Side-chain chemistry of a minibinder against ribose 5-phosphate isomerase B

A protein surface that mixes charged groups with small nonpolar patches poses an awkward problem: a binder has to cover the hydrocarbon without stripping water from charges it cannot pair. This site on ribose 5-phosphate isomerase B was such a surface, with aspartates and lysines lying among isoleucine, methionine and alanine.

Target sequence: MKIIIGNDHGAVNLKKQIIKHLETKGFECENIGVDTEDSVDYPDIAKIACEKYIAGGYDYGILCCGTGIGISISANKVDGIRCALPQDSFASHATRAHNNPNFIAFGGRIEYKDKIEDMLDSFFDTEFEGGRHQIRVDKIMAIEK

Starting binder, 65 residues: FREKLTPHEREMFERVAALRREGSEQSNELARSLAATLRRLLERRAGAPGAPTPADLEEMDRELQ

The two are predicted to dock like this:
């Protein structure tokens, strides 16, 4: 499983923690974010990651900024992207099971009640349920013009 | 042409095909919307190495009828 990962300066440490955990699960990670705290614009990071994902070769994307909010908004402006912003392990499981996102976002300045490793496991160890959820995903995609 | 689709484009193609097979007015309306999105995704990388050719797109369109 190959994952494209991007971040702005507000999430350098979180991105490194995410990559470390995913590699222990045997995932291949491509980091297109920044490794220093010099300021970068998260919409530019989102655009690069999302466009590479759409071009092919990745199973999922992960995007991080200070809160995760701005980078998730930016990702969802790219045609074909469904970026979730889960708050905890329950939300991570639920979005995988019901929303079938191709991207997930996290905040480097957010104090999550669950460990990020548990949130990642809750997401990747869950299967999309299909059925009525597939129709709702079809409707999400149909909003795009 | 299927081997030229990205995984996401293939997922979209399969959703359009499945909705057409269901055949209800609602399913066909969703299929038209998703097919338009799929077309925009393909146009974004048109001419790139490995991208579907115009002939491939014509075959895809026939199959999604």
């Amino acid at each position: 499983m190959k994952i494209i990962i991007g971040n702005d300066h507000g999430a350098v440490n979180l991105k490194k923690q995410i990559i470390k955990h995913l590699e222990t699960k045997g995932f291949e990670c491509e980091n297109i974010g920044v490794d220093t705290e010099d300021s970068v614009d998260y919409p530019d990071i989102a655009k690069i990651a999302c466009e590479k994902y759409i071009a092919g070769g990745y199973d999922y994307g992960i995007l991080c900024c200070g809160t995760g909010i701005g980078i998730s908004i930016s990702a969802n402006k790219v045609d074909g992207i469904r970026c979730a912003l889960p708050q905890d392990s329950f939300a991570s499981h639920a979005t995988r099971a019901h929303n079938n996102p191709n991207f997930i976002a996290f905040g480097g300045r957010i104090e999550y009640k669950d460990k990020i490793e548990d949130m990642l496991d809750s997401f990747f160890d869950t299967e999309f349920e299909g059925g009525r959820h597939q129709i709702r995903v079809d409707k999400i995609m149909a909003i795009e013009k | 042409f299927r081997e030229k689709l990205t995984p996401h484009e293939r997922e979209m193609f399969e959703r359009v095909a499945a909705l057409r097979r269901e055949g209800s007015e609602q399913s066909n309306e969703l299929a038209r919307s998703l097919a338009a999105t799929l077309r925009r995704l393909l146009e974004r990388r048109a001419g790139a190495p490995g991208a579907p050719t115009p002939a491939d797109l014509e075959e895809m369109d026939r199959e999604l009828q």

All structures here, and every rise, fall or lack of change, were computed estimates rather than measurements.

At the start, the binder's first helix set His8 against the target's Tyr53 and Gly80, while Glu11 and Arg15 formed salt bridges with target Arg82 and Asp138, respectively. Its second helix laid Leu30, Ser33 and Leu34 along the target helix around Met141, and paired Arg40 with target Asp79. Each round began from the working design, the best one so far.

Round 1 made Q26M/L34Y in the second helix, and the design ranked worse. Binder Leu34 had rested against target Asp138, Met141 and Ala142, whereas Gln26 only grazed target Lys139. The variant could not be placed reliably on the target. Tyrosine may have been too bulky for the leucine's space, but its effect was not separated from that of Q26M.

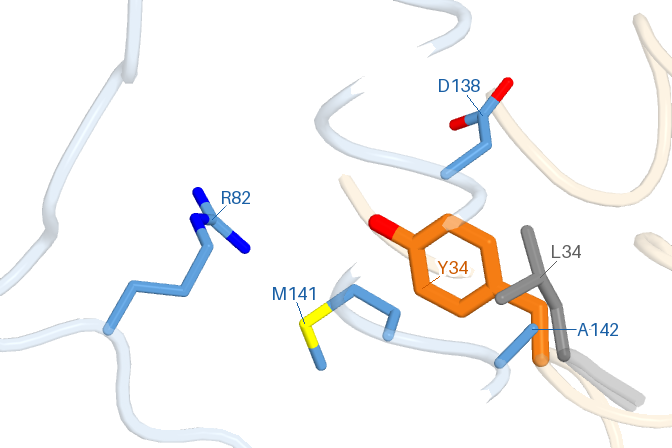
L34Y near target Arg82, Asp138, Met141 and Ala142, with the old side chain gray, the new one orange and target residues blue. Only one of the repeated predictions is pictured each time, with dashes for its possible hydrogen bonds; the text follows the consensus of the predictions, so the two can differ.

Round 2 tried Q26E alone, which left the ranking about the same. The glutamate turned a glancing contact with target Lys139 into a salt bridge. An exposed ion pair may gain little over hydration of the separate charges. The starting sequence remained the working design.

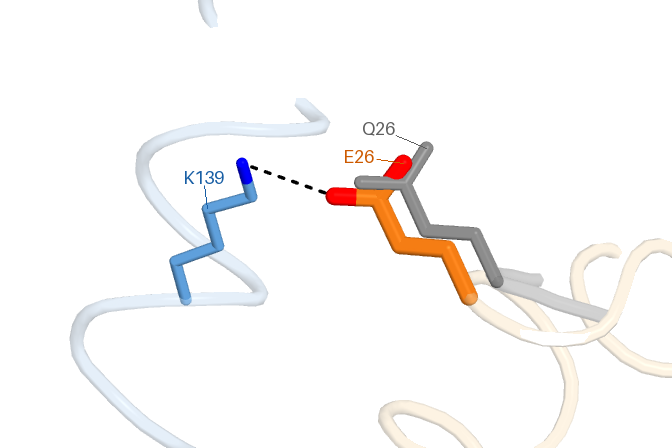
Q26E beside target Lys139.

In round 3, H8V/L34M ranked better. In the first helix, Val8 gave up histidine's hydrogen bond to the target's Gly80 backbone, but stayed against that residue and Tyr53 and also reached Ile54. Binder Met34 kept target Asp138 and Met141 while leaving Ala142. Elsewhere, binder Leu19 met target Asp138, and binder Thr37 met target Asp79. Improved nonpolar fit was a plausible cause, though neither mutation could be credited alone. Both were carried forward.

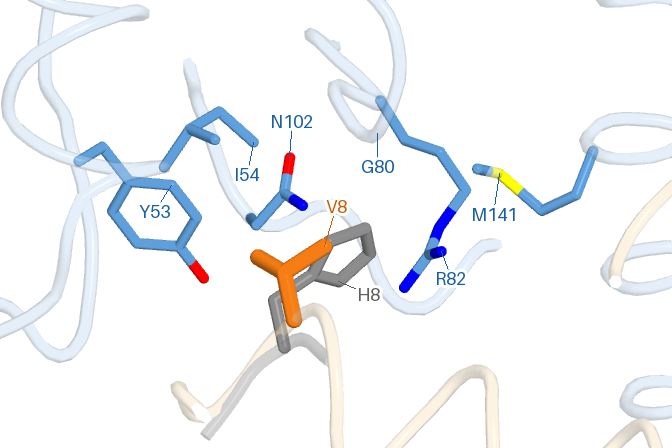
H8V among target Tyr53, Ile54, Gly80, Arg82, Asn102 and Met141.

Round 4 introduced V8L/R15K, and computed binding went down sharply. Binder Arg15 had lain against target Gln134 and paired with Asp138; the variant had no dependable bound structure. Lysine keeps the charge but lacks arginine's broad, flat hydrogen-bonding group, and leucine needs more room than valine beside target Tyr53 and Ile54. Either difference could have mattered.

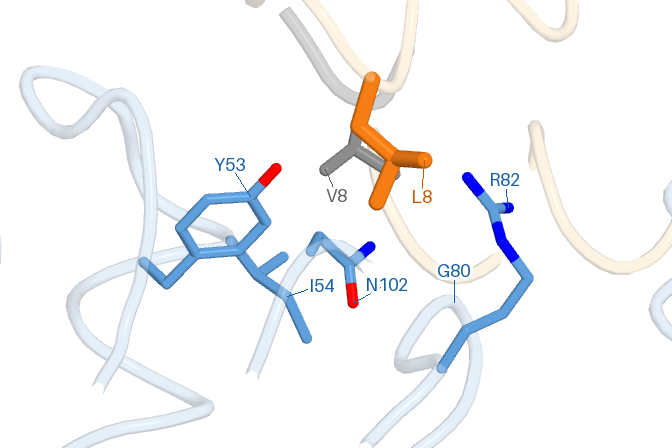
V8L with target Tyr53, Ile54, Gly80, Arg82 and Asn102.

The first-helix pair R15K/L19M, in round 5, ranked far lower. Both original side chains had contacted target Asp138, and the binder's placement again became uncertain. Sharing R15K with the previous round cast suspicion on the loss of arginine, without isolating it.

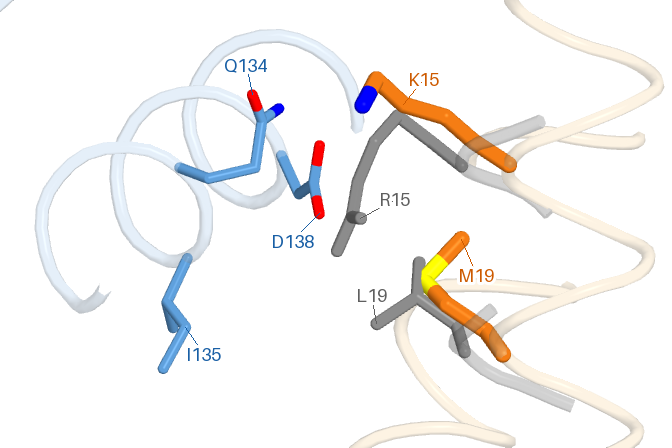
R15K/L19M facing target Gln134, Ile135 and Asp138.

Round 6 made the single mutation L30I, which was predicted to be helpful. By then binder Leu30 touched target Asp138 and Lys139, and isoleucine extended this to Ala142. Binder Ser33 gained a hydrogen bond to that alanine's backbone, while binder Thr6 and Leu41 drew away from target Gly56 and Asp79. Because the two side chains are isomers, the benefit probably came from shape, with branching closer to the backbone. Ile30 joined the working design.

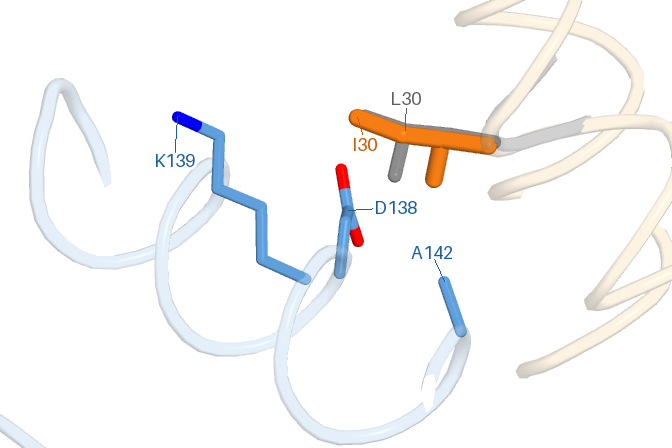
L30I against target Asp138, Lys139 and Ala142.

With I30V/R40K in round 7, computed binding went down. The shorter Val30 retained target Asp138 and Ala142 but no longer reached Lys139. Binder Lys40 reproduced arginine's salt bridge to target Asp79, as well as its packing and backbone hydrogen bond with target Lys145. The visible loss was thus at position 30, although R40K may have contributed. Added contacts from binder Val8 and Leu41 did not compensate.

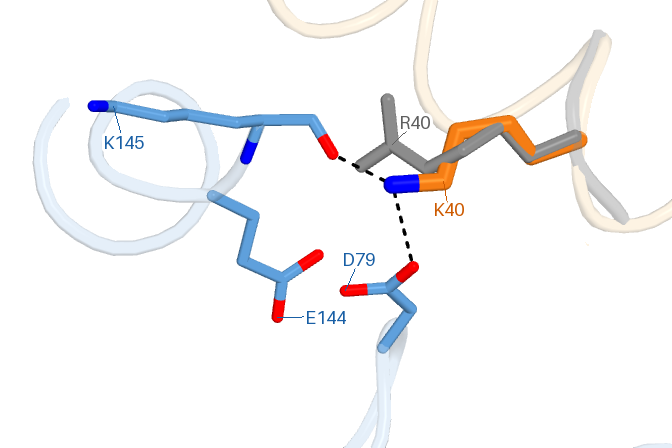
R40K near target Asp79, Glu144 and Lys145.

Round 8 shortened an acidic side chain in the binder's N-terminal loop with E3D, and the design ranked higher. Neither residue made lasting contact with the target, so the interface offered no explanation. Asp3 was kept.

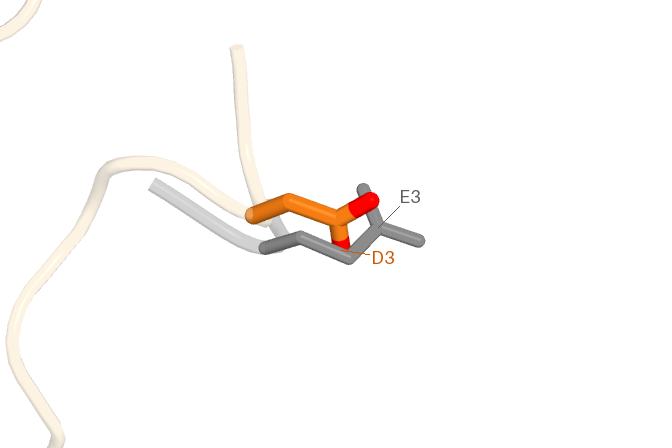
E3D, with no target residue near enough to be drawn.

In round 9, R15T/R40N was predicted to be very harmful. The binder's arginines had tied its first helix to target Asp138 and its second to target Asp79, and no credible complex emerged without them. Short, neutral side chains cannot form those salt bridges, which was the likely cost.

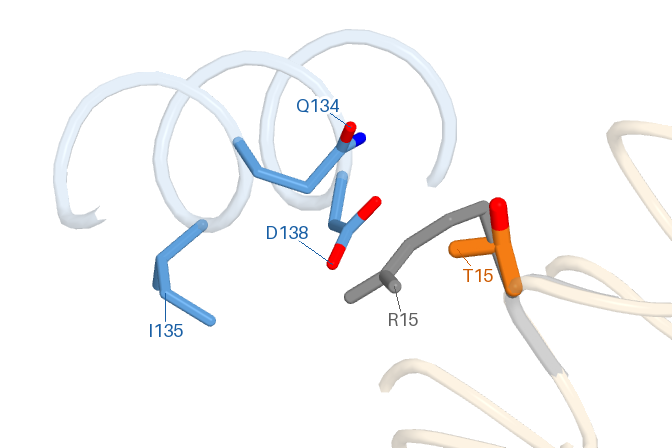
R15T, laid onto the earlier design's pose, with target Gln134, Ile135 and Asp138.

Round 10 changed the second helix with S33I/L41H and ranked far worse. Ile33 stayed on target Ala142 but lost the hydrogen bond that serine then made to target Lys145. Where Leu41 had only brushed target Ile54 and Asp79, histidine pressed against both and hydrogen-bonded to the Asp79 backbone. Binder Thr37 lost that aspartate, while binder Thr6 and Pro7 gained target Ile54 and Gly56. The new contacts may have reflected a binder nudged out of position.

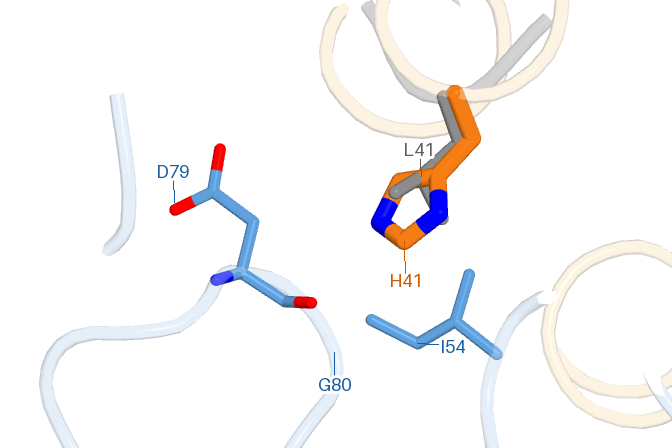
L41H beside target Ile54, Asp79 and Gly80.

R15M/I30M followed in round 11, and computed binding dropped steeply. The binding geometry could no longer be predicted with confidence. Methionine offered length at position 15 but no charge for target Asp138, and at position 30 it put a flexible chain in place of a compact branched one. Both changes could have cost something.

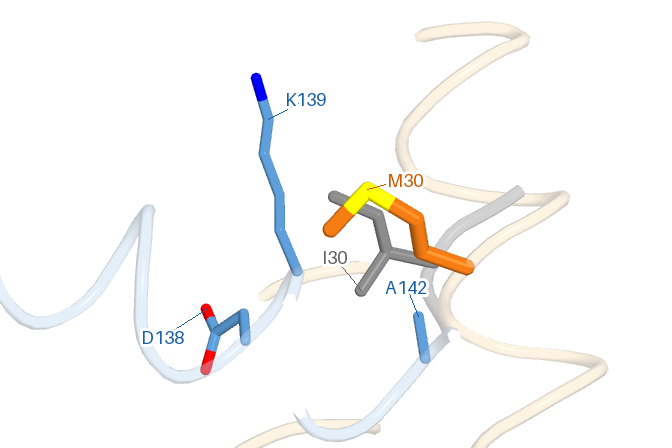
I30M with target Asp138, Lys139 and Ala142.

Round 12 returned to Q26E, which was predicted to be harmless but no real help. The salt bridge to target Lys139 formed in this background too, and the mutation was not retained.

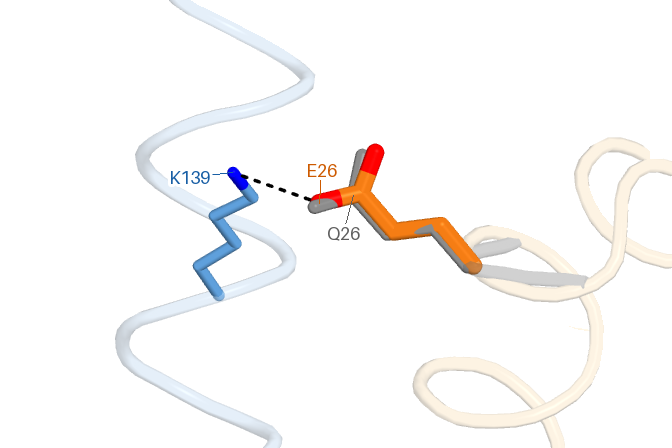
Q26E and the neighboring target Lys139.

Round 13 combined L19H/S33A, and computed binding went up. In the first helix, His19 preserved leucine's packing against target Asp138 and added a hydrogen bond, a reasonable match for an acidic neighbor. Binder Ala33 still sat on target Ala142, without serine's bond to Lys145. Binder Arg15 now packed against Asp138 as well, and binder Thr37 hydrogen-bonded to target Glu144. Better polar pairing may have explained the gain, but the mutations were tested only together, and both entered the working design.

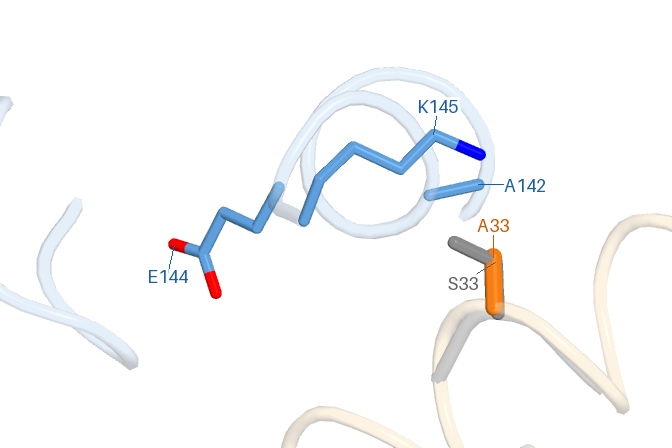
S33A near target Ala142, Glu144 and Lys145.

In round 14, I30Y ranked lower. Isoleucine at this stage contacted target Asp138 and Lys139, and tyrosine traded Asp138 for Ala142. Binder Val8, Thr37 and Arg40 lost their packing on target Ile54, Asp79 and Lys145, respectively, although other contacts appeared, including binder Met12 with target Met141. Such scattered changes suggested that the large ring had shifted the whole interface.

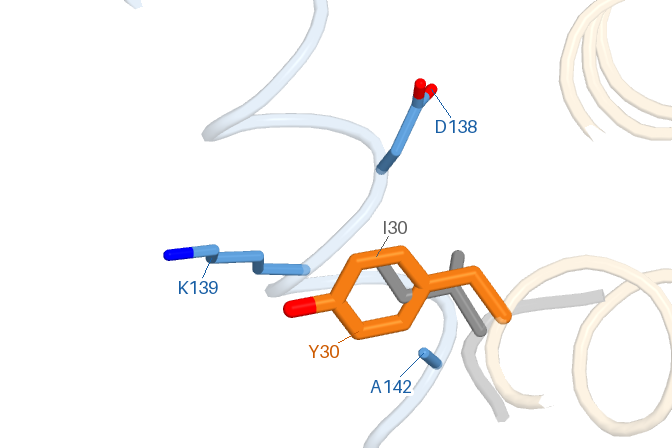
I30Y alongside target Asp138, Lys139 and Ala142.

Round 15 applied Q26E to the updated working design, and computed binding was essentially unchanged. Glutamate again paired with target Lys139, presumably repaying little more than the hydration it gave up. Gln26 stayed.

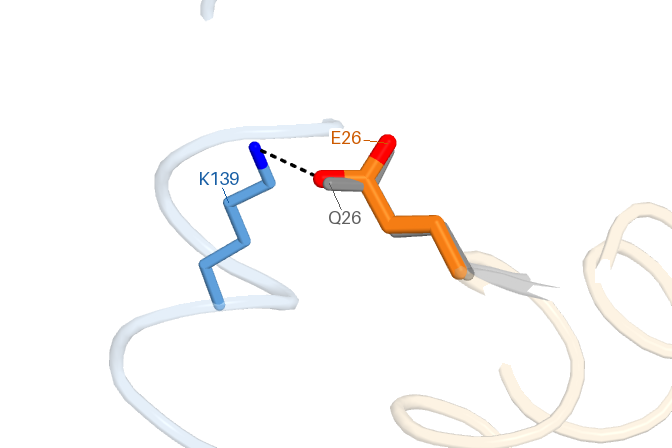
Q26E opposite target Lys139.

For round 16 the mutations were R40K/R44H, and they were predicted to be harmful. Both second-helix arginines had been forming salt bridges with target Asp79. Lys40 kept its bridge but came away from target Lys145, and His44 made no persistent contact. Binder Thr37 also lost its hydrogen bond to target Glu144. A shorter, mostly neutral histidine probably served this acidic loop poorly, though its share of the loss was unknown.

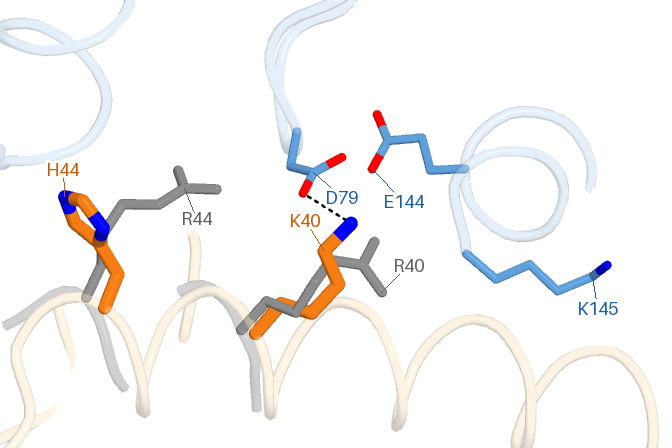
R40K/R44H with target Asp79, Glu144 and Lys145.

Round 17 brought in R15L/Q26I/I30V/A33I, and the variant ranked far lower. It yielded no trustworthy arrangement on the target. The mutations removed the charge facing target Asp138, altered the side chains beside Lys139 and added bulk over Ala142. The result fitted the earlier Arg15 replacements, but could not be assigned to one position.

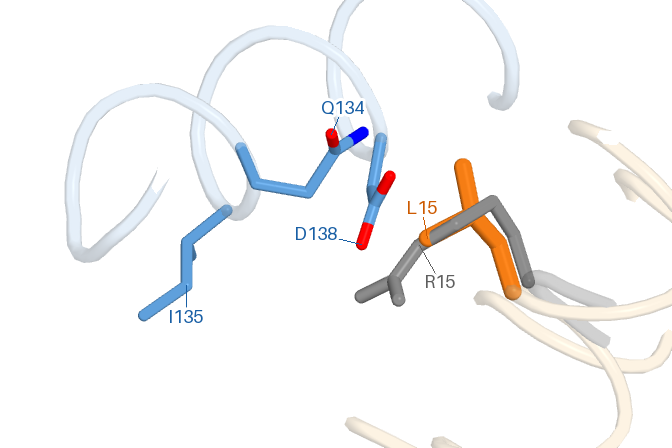
R15L near target Gln134, Ile135 and Asp138.

I30T/L41F, in round 18, sent computed binding far down. The smaller, polar Thr30 held target Asp138 but lost Lys139, whose long carbon chain may favor a nonpolar neighbor. Binder Phe41 settled against target Ile54 and Asp79, and binder Met34 reached target Ala142, yet Thr37 lost its bond to target Glu144. As in round 10, a ring at position 41 coincided with a disturbed Thr37, hinting at crowding.

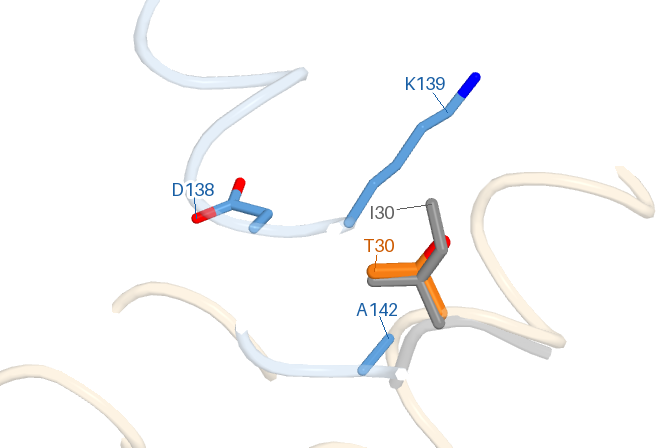
I30T beside target Asp138, Lys139 and Ala142.

Round 19 made E11A/M12I/Q26E/L57R, and the design ranked better. Ala11 gave up the salt bridge to target Arg82, while Glu26 formed one with target Lys139. Binder positions 12, in the first helix, and 57, in the third, had no stable target contact before or after. Since Q26E alone had been neutral, the contacts did not explain the gain; an effect within the binder, such as alanine's preference for helices, was possible. All four mutations were kept.

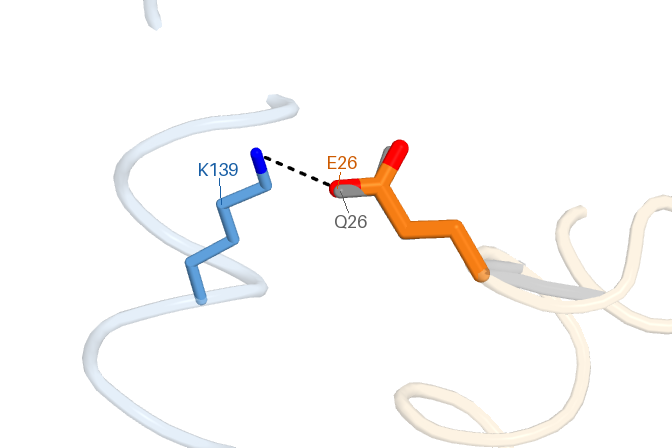
Q26E next to target Lys139.

The round 19 design was the best overall. It carried E3D/H8V/E11A/M12I/L19H/Q26E/L30I/S33A/L34M/L57R, ranked far better than the start and had a confidently predicted interface.

Final sequence: FRDKLTPVERAIFERVAAHRREGSEESNEIARAMAATLRRLLERRAGAPGAPTPADREEMDRELQ

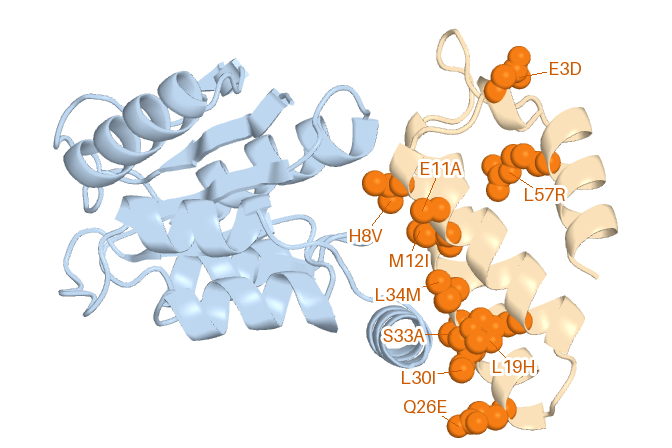
The final complex, with the target pale blue, the binder pale orange and side chains that differ from the start as orange spheres.

The predictions favored a binder that met the target's aspartates with arginines and hydrogen-bonding side chains. Binder Arg15 and His19 engaged target Asp138, while binder Arg40 and Arg44 paired with target Asp79, and Thr37 lay against that aspartate and bonded to target Glu144. Every variant lacking Arg15 ranked far worse, even with lysine, and every one lacking Arg40 also declined, although neither arginine was ever replaced alone.

Around these polar contacts, the predictions favored nonpolar side chains of modest size on the binder: valine at 8 for target Tyr53 and Ile54, methionine at 34 for target Met141, and alanine at 33 for target Ala142. The cleanest evidence was at binder position 30, where isoleucine, lying across target Asp138 and Lys139, outranked both leucine and tyrosine in single mutations.

They disfavored tyrosine at binder position 30 and, on the weaker evidence of combined mutations, valine, threonine or methionine there, leucine at 8, isoleucine at 33, and rings at 34 or 41. Salt bridges were not equally valuable: the one to target Lys139 brought no clear predicted benefit by itself, and the best design did without the one to target Arg82.